Side-chain preferences of a minibinder against a bacterial peroxiredoxin

An isoleucine at the end of a helix, lying beside a pair of alanines, was the most distinctive residue of the site examined here. The target was a bacterial peroxiredoxin, and the binder was a helical miniprotein of 91 residues. Every structure and binding outcome described here was computed rather than measured.

Target sequence: MSEKLSIVLFSGTVDKLMAASVLASGAAAMQKEVTIFATFYGLFALRKGDWKQNRRVSKDFEEYGAQFLQAMEAKKAPSWLETLQTAIDIGNVKVKACGLTMDLLSIKLEDLEPIVSEIVGVAHFIEEASDGQIIFL

Starting binder sequence: NEAAELIRILRRLARRLERQHIDSYYIRERIAQSILLGLSGARAVLRHEAEDAENGSISEEERRRRREERRKRIRAIRKLIREIEETFDEQ

Here is the predicted structure of the unmutated complex.
């Protein structure tokens, strides 16, 4: 049986989005089943096209945010979205949107990047995640 | 078999990674993770092909859908392999 990794993506900053993408890709490479549950600012960051303009960095990273972004550019790092899309295409990775947050922010499924495969509630997520590891970002 | 060919290619790239000097730890790890993801994906295609061949209860429509899904995965792995090769060539 493959192990499960469930990622709650709460933050919509580039550093957190990249962390989620790298962890999902790494877990998929280890044959884990990965679910990303996008909620609050994480869901906000998955609106169509937001990745193109997203320069938000976490407050803990503010002092070094510009250096981080410059380093990614210098290394020709793939975007968090490119990394995540590859993991979805090749591995067992699914991205699910929090229905509560969609209602709160008046976001519809068509407003989200195509990588979002399903709308679910928190109870559904908790039930799915019960057999594996949960990471909050 | 196409998935088996991809496995052979990815194993060759893994051996290249072991031998080629790459100064950047980030670049080395990015290549390593991509190779592992590709291997995992290609092995899954082989497993799912065998499972579908054994399963007599799958409808023809579901069988067709699963074949197309595997074809999409194979294409994604080929694209990943090209990206790995390009990354090596830039070093």
């Amino acid at each position: 049986m493959s192990e499960k990794l469930s990622i709650v993506l709460f933050s919509g900053t580039v550093d957190k989005l990249m962390a989620a993408s790298v962890l999902a890709s790494g877990a998929a490479a280890m044959q884990k089943e990965v679910t990303i549950f996008a909620t609050f600012y994480g869901l906000f960051a998955l609106r169509k096209g937001d990745w193109k303009q997203n320069r938000r960095v976490s407050k803990d990273f503010e002092e070094y945010g510009a250096q981080f972004l410059q380093a990614m550019e210098a290394k020709k790092a793939p975007s968090w979205l490119e990394t995540l899309q590859t993991a979805i295409d090749i591995g067992n990775v699914k991205v699910k949107a929090c229905g509560l947050t969609m209602d709160l922010l008046s976001i519809k499924l068509e407003d989200l990047e195509p990588i979002v495969s399903e709308i679910v509630g928190v109870a559904h997520f908790i039930e799915e995640a019960s057999d594996g590891q949960i990471i909050f970002l | 078999n196409e998935a088996a060919e991809l496995i052979r290619i990815l194993r060759r790239l893994a051996r290249r990674l072991e031998r080629q000097h790459i100064d950047s730890y980030y670049i080395r790890e990015r290549i390593a993770q991509s190779i592992l993801l590709g291997l995992s994906g290609a092995r899954a295609v082989l497993r799912h092909e065998a499972e579908d061949a054994e399963n007599g209860s799958i409808s023809e429509e579901e069988r067709r859908r699963r074949r197309e899904e595997r074809r999409k995965r194979i294409r994604a792995i080929r694209k990943l392999i090209r990206e790995i090769e390009e990354t090596f060539d830039e070093q």

In the starting model, Leu37 on the binder's second helix and Arg73, Ala76, Ile77 and Leu80 on its third gathered around that isoleucine, target Ile90. Tyr26, Arg30, Gln33 and Ser40 extended the interface along the binder's second helix. All mutations were in the binder, and each mutant was compared with the best design so far, termed the template.

Serine 24 to tryptophan, leucine 36 to valine and leucine 37 to methionine together gave a large predicted loss. Ser24, in a loop, and Leu36 had only grazed the target, whereas Leu37 had rested against target Ala28, Ala29, Thr86 and Ile90. The mutant could not be placed reliably. A flexible methionine may have fitted this nonpolar patch less well, although its effect was not isolated.

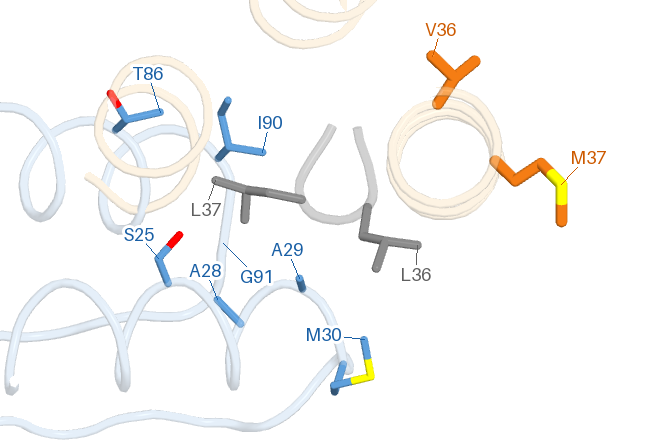
Leucine 37 to methionine and leucine 36 to valine, overlaid on the template pose near target Ala29 and Ile90, with old side chains gray, new ones orange and target residues blue. Throughout, dashed lines are the polar contacts of just the one model drawn; the text counts only contacts that most of the models share.

Serine 24 to threonine, leucine 37 to arginine and alanine 76 to lysine were computed to be highly unfavorable. Ala76 had lain against target Asp89 and Ile90, and no dependable binding mode remained. Placing a charged arginine among the nonpolar neighbors of binder position 37 was a plausible cause.

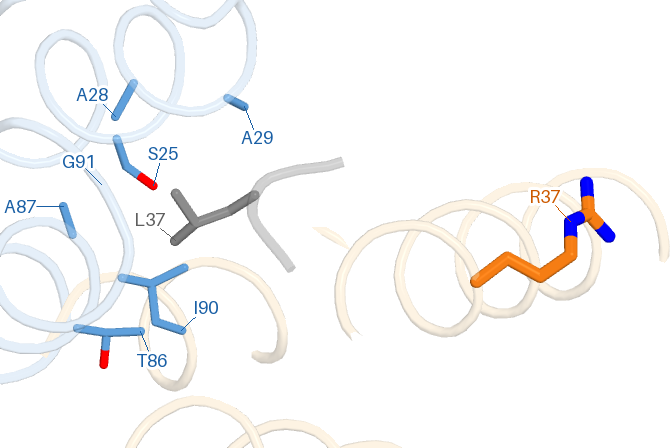
Leucine 37 to arginine, overlaid on the template pose near target Ala28, Ala29 and Ile90.

The mutant carrying arginine 30 to tryptophan and leucine 37 to phenylalanine was a much poorer predicted binder. Arg30 had hydrogen-bonded to the backbone of target Lys76 and leaned on target Pro78. The new complex was too uncertain to interpret, but the two aromatic rings may have cost that bond and crowded the interface.

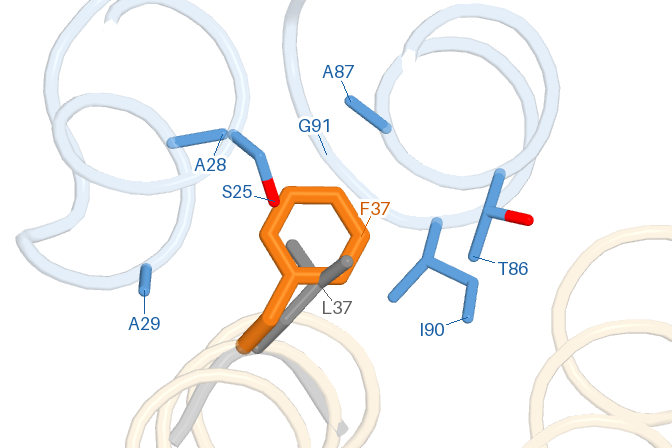
Leucine 37 to phenylalanine, overlaid on the template pose near target Ala29, Thr86 and Ile90.

Arginine 30 to lysine with glutamine 33 to glutamate was predicted to impair binding severely. Gln33 had formed hydrogen bonds with target Ser25 and the backbone of target Val22, and the mutant had no well-defined placement. Glutamate cannot donate a hydrogen bond as glutamine does, and lysine lacks the broad guanidinium group of arginine, so either change could have contributed.

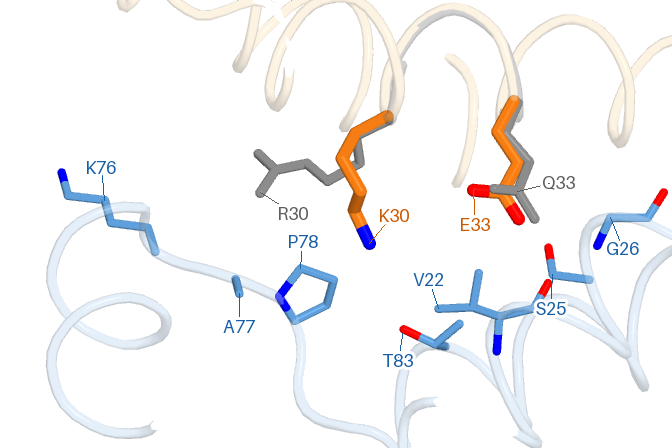
Glutamine 33 to glutamate and arginine 30 to lysine, overlaid on the template pose near target Val22, Ser25, Lys76 and Pro78.

Leucine 36 to alanine with glutamate 85 to glutamine gave a predicted gain, and this mutant became the template. Binder residue 36 only brushed target Ala29 before and after, while residue 85, on the third helix, had no persistent target contact in either form. These contacts did not explain the gain.

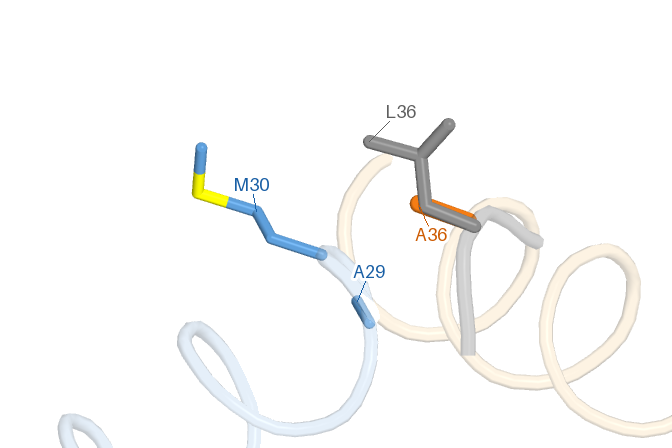
Leucine 36 to alanine beside target Ala29 and Met30.

Arginine 30 to tyrosine, leucine 37 to phenylalanine and glutamate 90 to isoleucine were predicted to weaken binding greatly. No reliable complex emerged. In the template, binder Glu90 had formed a salt bridge with target Lys76, which isoleucine could not supply. Aromatic rings again occupied binder positions 30 and 37, so poor steric fit may have compounded the missing charge.

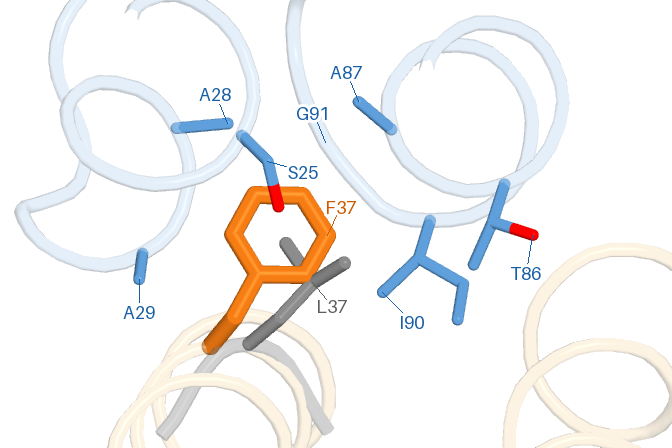
Leucine 37 to phenylalanine, superposed on the template pose beside target Ala28, Ala29 and Ile90.

Serine 40 to histidine with arginine 73 to leucine was computed to be unfavorable. Ser40 had touched target Ala29 and hydrogen-bonded to the backbone of target Ala28, whereas histidine lay against target Gln31. Leu73 still met target Ile90 but lacked the bond that Arg73 made to its backbone in this template. Binder Ala76 also lost contact with target Asp89, suggesting that this end of the interface had loosened.

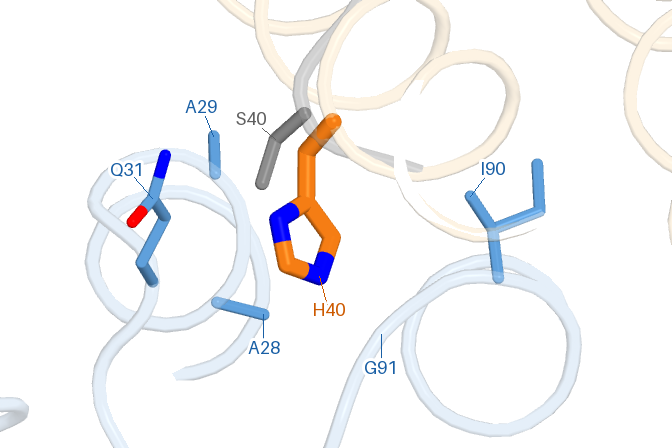
Serine 40 to histidine near target Ala28, Ala29 and Gln31.

Combining serine 24 to glutamine, tyrosine 26 to phenylalanine and glutamine 33 to histidine produced a large predicted loss. Gln24 gained a hydrogen bond to target Lys75, and His33 gained one to target Ser25, where the template's Gln33 had made only glancing target contacts. However, Tyr26 had rested on target Lys75 and Ala77, while Phe26 scarcely reached that lysine, and the salt bridge from binder Glu90 to target Lys76 disappeared. The losses along this stretch of the target may have outweighed the new bonds.

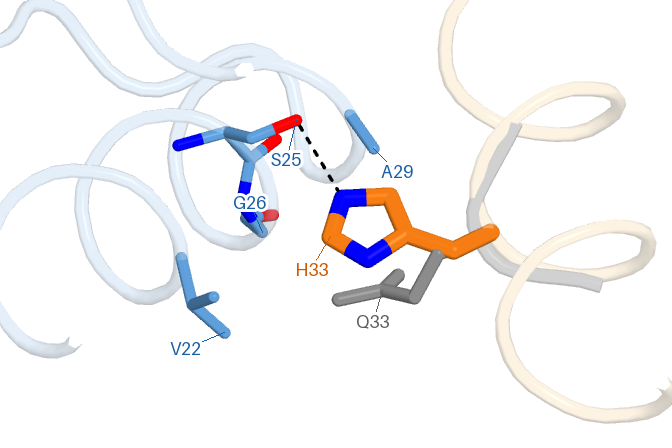
Glutamine 33 to histidine near target Val22, Ser25, Gly26 and Ala29.

Glutamine 33 to arginine with serine 40 to alanine was predicted to strengthen binding, and both mutations were carried forward. Where glutamine had skimmed the surface, Arg33 lay along target Val22, Ser25 and Gly26 and hydrogen-bonded to that serine. Ala40 kept contact with target Ala29 but gave up the bond to the backbone of target Ala28. The long arginine probably covered these small helical residues more fully, although neither mutation was tested alone.

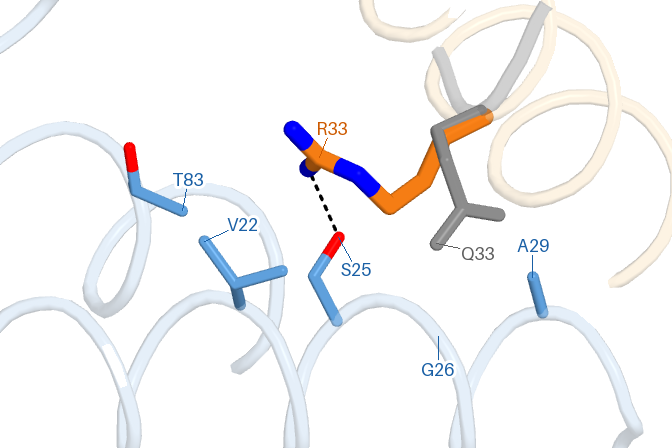
Glutamine 33 to arginine near target Val22, Ser25 and Gly26.

Tyrosine 26 to leucine, arginine 30 to methionine and leucine 37 to alanine yielded a far poorer predicted binder. The original side chains had covered, respectively, target Lys75 and Ala77, target Pro78, and the patch around target Ile90. The mutant's position on the target was uncertain, perhaps because three supports along one helix had shrunk at once.

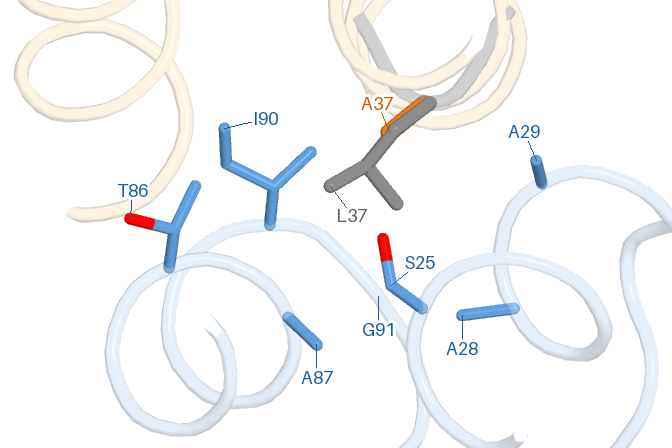
Leucine 37 to alanine, overlaid on the template pose near target Ala28, Thr86 and Ile90.

Leucine 37 to valine, alanine 76 to glycine and leucine 80 to serine were computed to be strongly unfavorable. All three original residues had touched target Ile90, and both leucines had also met target Thr86. No trustworthy arrangement was found. The smaller replacements presumably buried less nonpolar surface, and glycine may also have destabilized the binder's third helix.

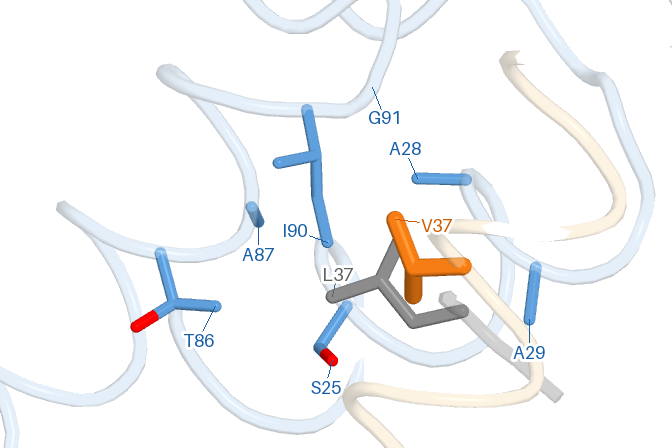
Leucine 37 to valine near target Ala28, Ala29, Thr86 and Ile90.

With tyrosine 26 to phenylalanine, leucine 37 to phenylalanine and isoleucine 77 to threonine, the predicted loss was large. Leu37 and Ile77 had both contacted target Ile90, and Tyr26 had met target Lys75 and Ala77, but the new contacts could not be established. A bulkier ring and a polar threonine may have suited the isoleucine poorly, and the missing tyrosine hydroxyl could also have mattered.

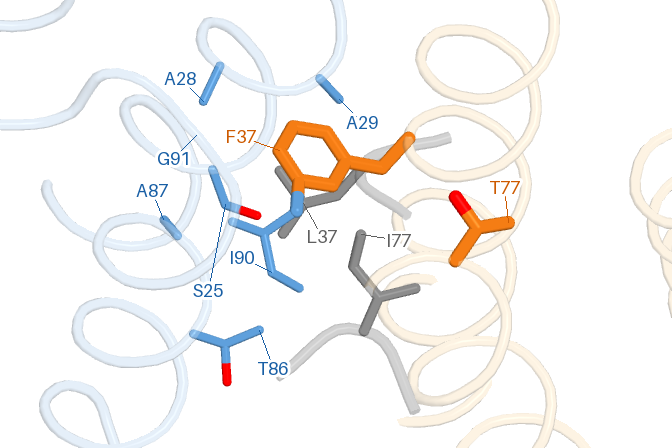
Leucine 37 to phenylalanine and isoleucine 77 to threonine near target Ala29, Thr86 and Ile90.

Isoleucine 77 to phenylalanine with leucine 80 to methionine was predicted to impair binding. Both new residues still met target Ile90, and Met80 retained the contact with target Thr86. The unchanged partners offered no explanation, although the branched aliphatic side chains may simply have matched the surface more closely.

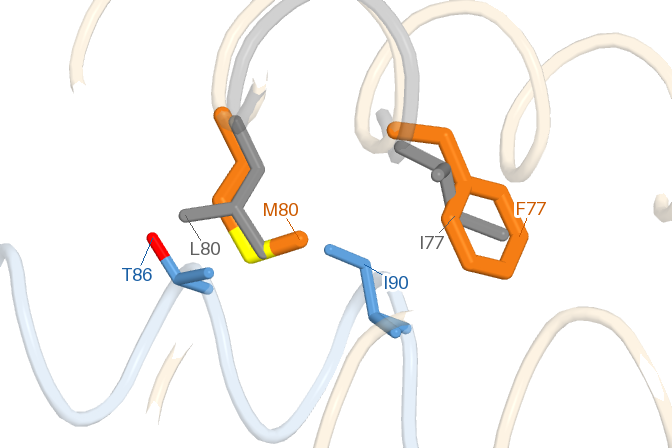
Leucine 80 to methionine and isoleucine 77 to phenylalanine beside target Thr86 and Ile90.

Isoleucine 27 to alanine, arginine 30 to serine and leucine 37 to serine, all on the second helix, made a much poorer predicted binder. Ile27 had only brushed target Lys75, but Arg30 had covered target Pro78, and Leu37 the patch around target Ile90. The mutant lacked a credible binding mode, possibly because two short, polar serines left those surfaces uncovered.

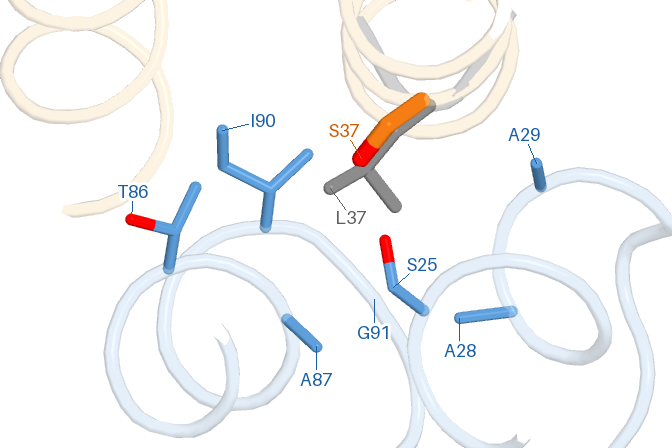
Leucine 37 to serine, overlaid on the template pose near target Ala28, Ala29 and Ile90.

Glycine 38 to glutamine with glutamate 90 to aspartate was predicted to weaken binding sharply. Gly38 had lain just within reach of target Ile90, and binder Glu90 had paired with target Lys76. With no reliable model of the mutant complex, two explanations remained open: glutamine may have found no room, or the shorter aspartate may have fallen short of the lysine.

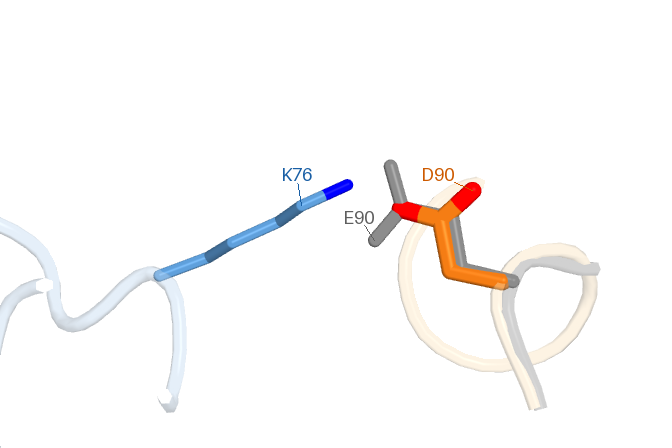
Glutamate 90 to aspartate, overlaid on the template pose beside target Lys76.

Serine 34 to asparagine, arginine 64 to alanine and glutamate 83 to glutamine were computed to be favorable, and this mutant replaced the template. None of the original residues had held a lasting target contact. Afterwards Asn34 lightly touched target Ser25, Ala64 still had no steady partner, and Gln83 on the third helix hydrogen-bonded to target Glu82. Exchanging a like charge for a neutral donor plausibly helped, although the three contributions could not be separated.

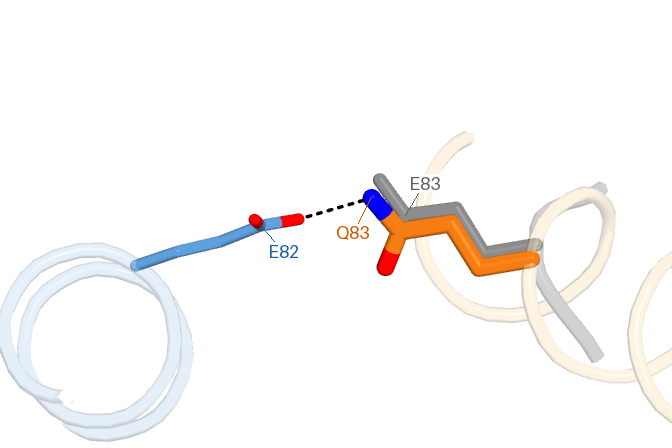
Glutamate 83 to glutamine beside target Glu82.

Arginine 33 to leucine with glutamate 90 to leucine resulted in a predicted loss. Leu33 still touched target Ser25, but lost the hydrogen bond to it and the packing against target Val22 and Gly26. Leu90 made only marginal contact with target Lys76 in place of the salt bridge. Leucine apparently lacked the reach or polarity suited to one or both positions.

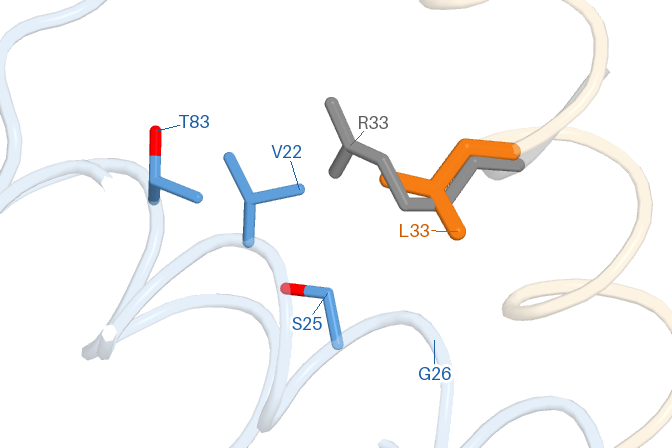
Arginine 33 to leucine near target Val22, Ser25 and Gly26.

The best design overall carried serine 34 to asparagine, arginine 64 to alanine and glutamate 83 to glutamine, on top of the earlier leucine 36 to alanine, glutamate 85 to glutamine, glutamine 33 to arginine and serine 40 to alanine. It was a far better predicted binder than the starting design, and its interface was modelled with confidence.

Final binder sequence: NEAAELIRILRRLARRLERQHIDSYYIRERIARNIALGLAGARAVLRHEAEDAENGSISEEERARRREERRKRIRAIRKLIRQIQETFDEQ

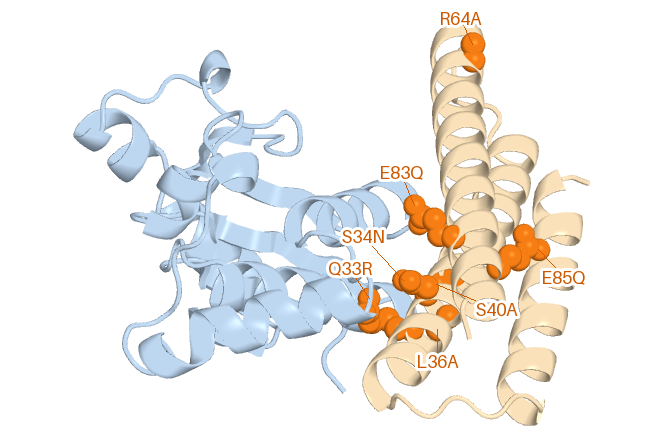
The whole final complex, with the target pale blue, the binder pale orange and side chains that differ from the start shown as orange spheres.

Taken together, the predictions favored a closely fitted aliphatic cluster around target Ile90. Binder Leu37 spanned target Ala28, Ala29, Thr86 and Ile90, supported by binder Ala76, Ile77 and Leu80, with Arg73 alongside. Every mutant that replaced Leu37, whether with a smaller, larger, flexible, polar or charged residue, showed a large predicted loss, though each carried other mutations too. Small residues at binder positions 36, 38 and 40 accompanied the best result.

Around this cluster, the predictions favored long side chains with polar ends: binder Arg33 across target Val22, Ser25 and Gly26; binder Tyr26 against target Met72, Lys75 and Ala77; and binder Arg30 on target Pro78. The preferred design also offered a neutral donor, Gln83, to target Glu82 and an acid, Glu90, to target Lys76. The computed results argued against combinations that put aromatic or polar groups into the aliphatic cluster, trimmed its side chains, or gave up the salt bridge and the tyrosine packing beside it.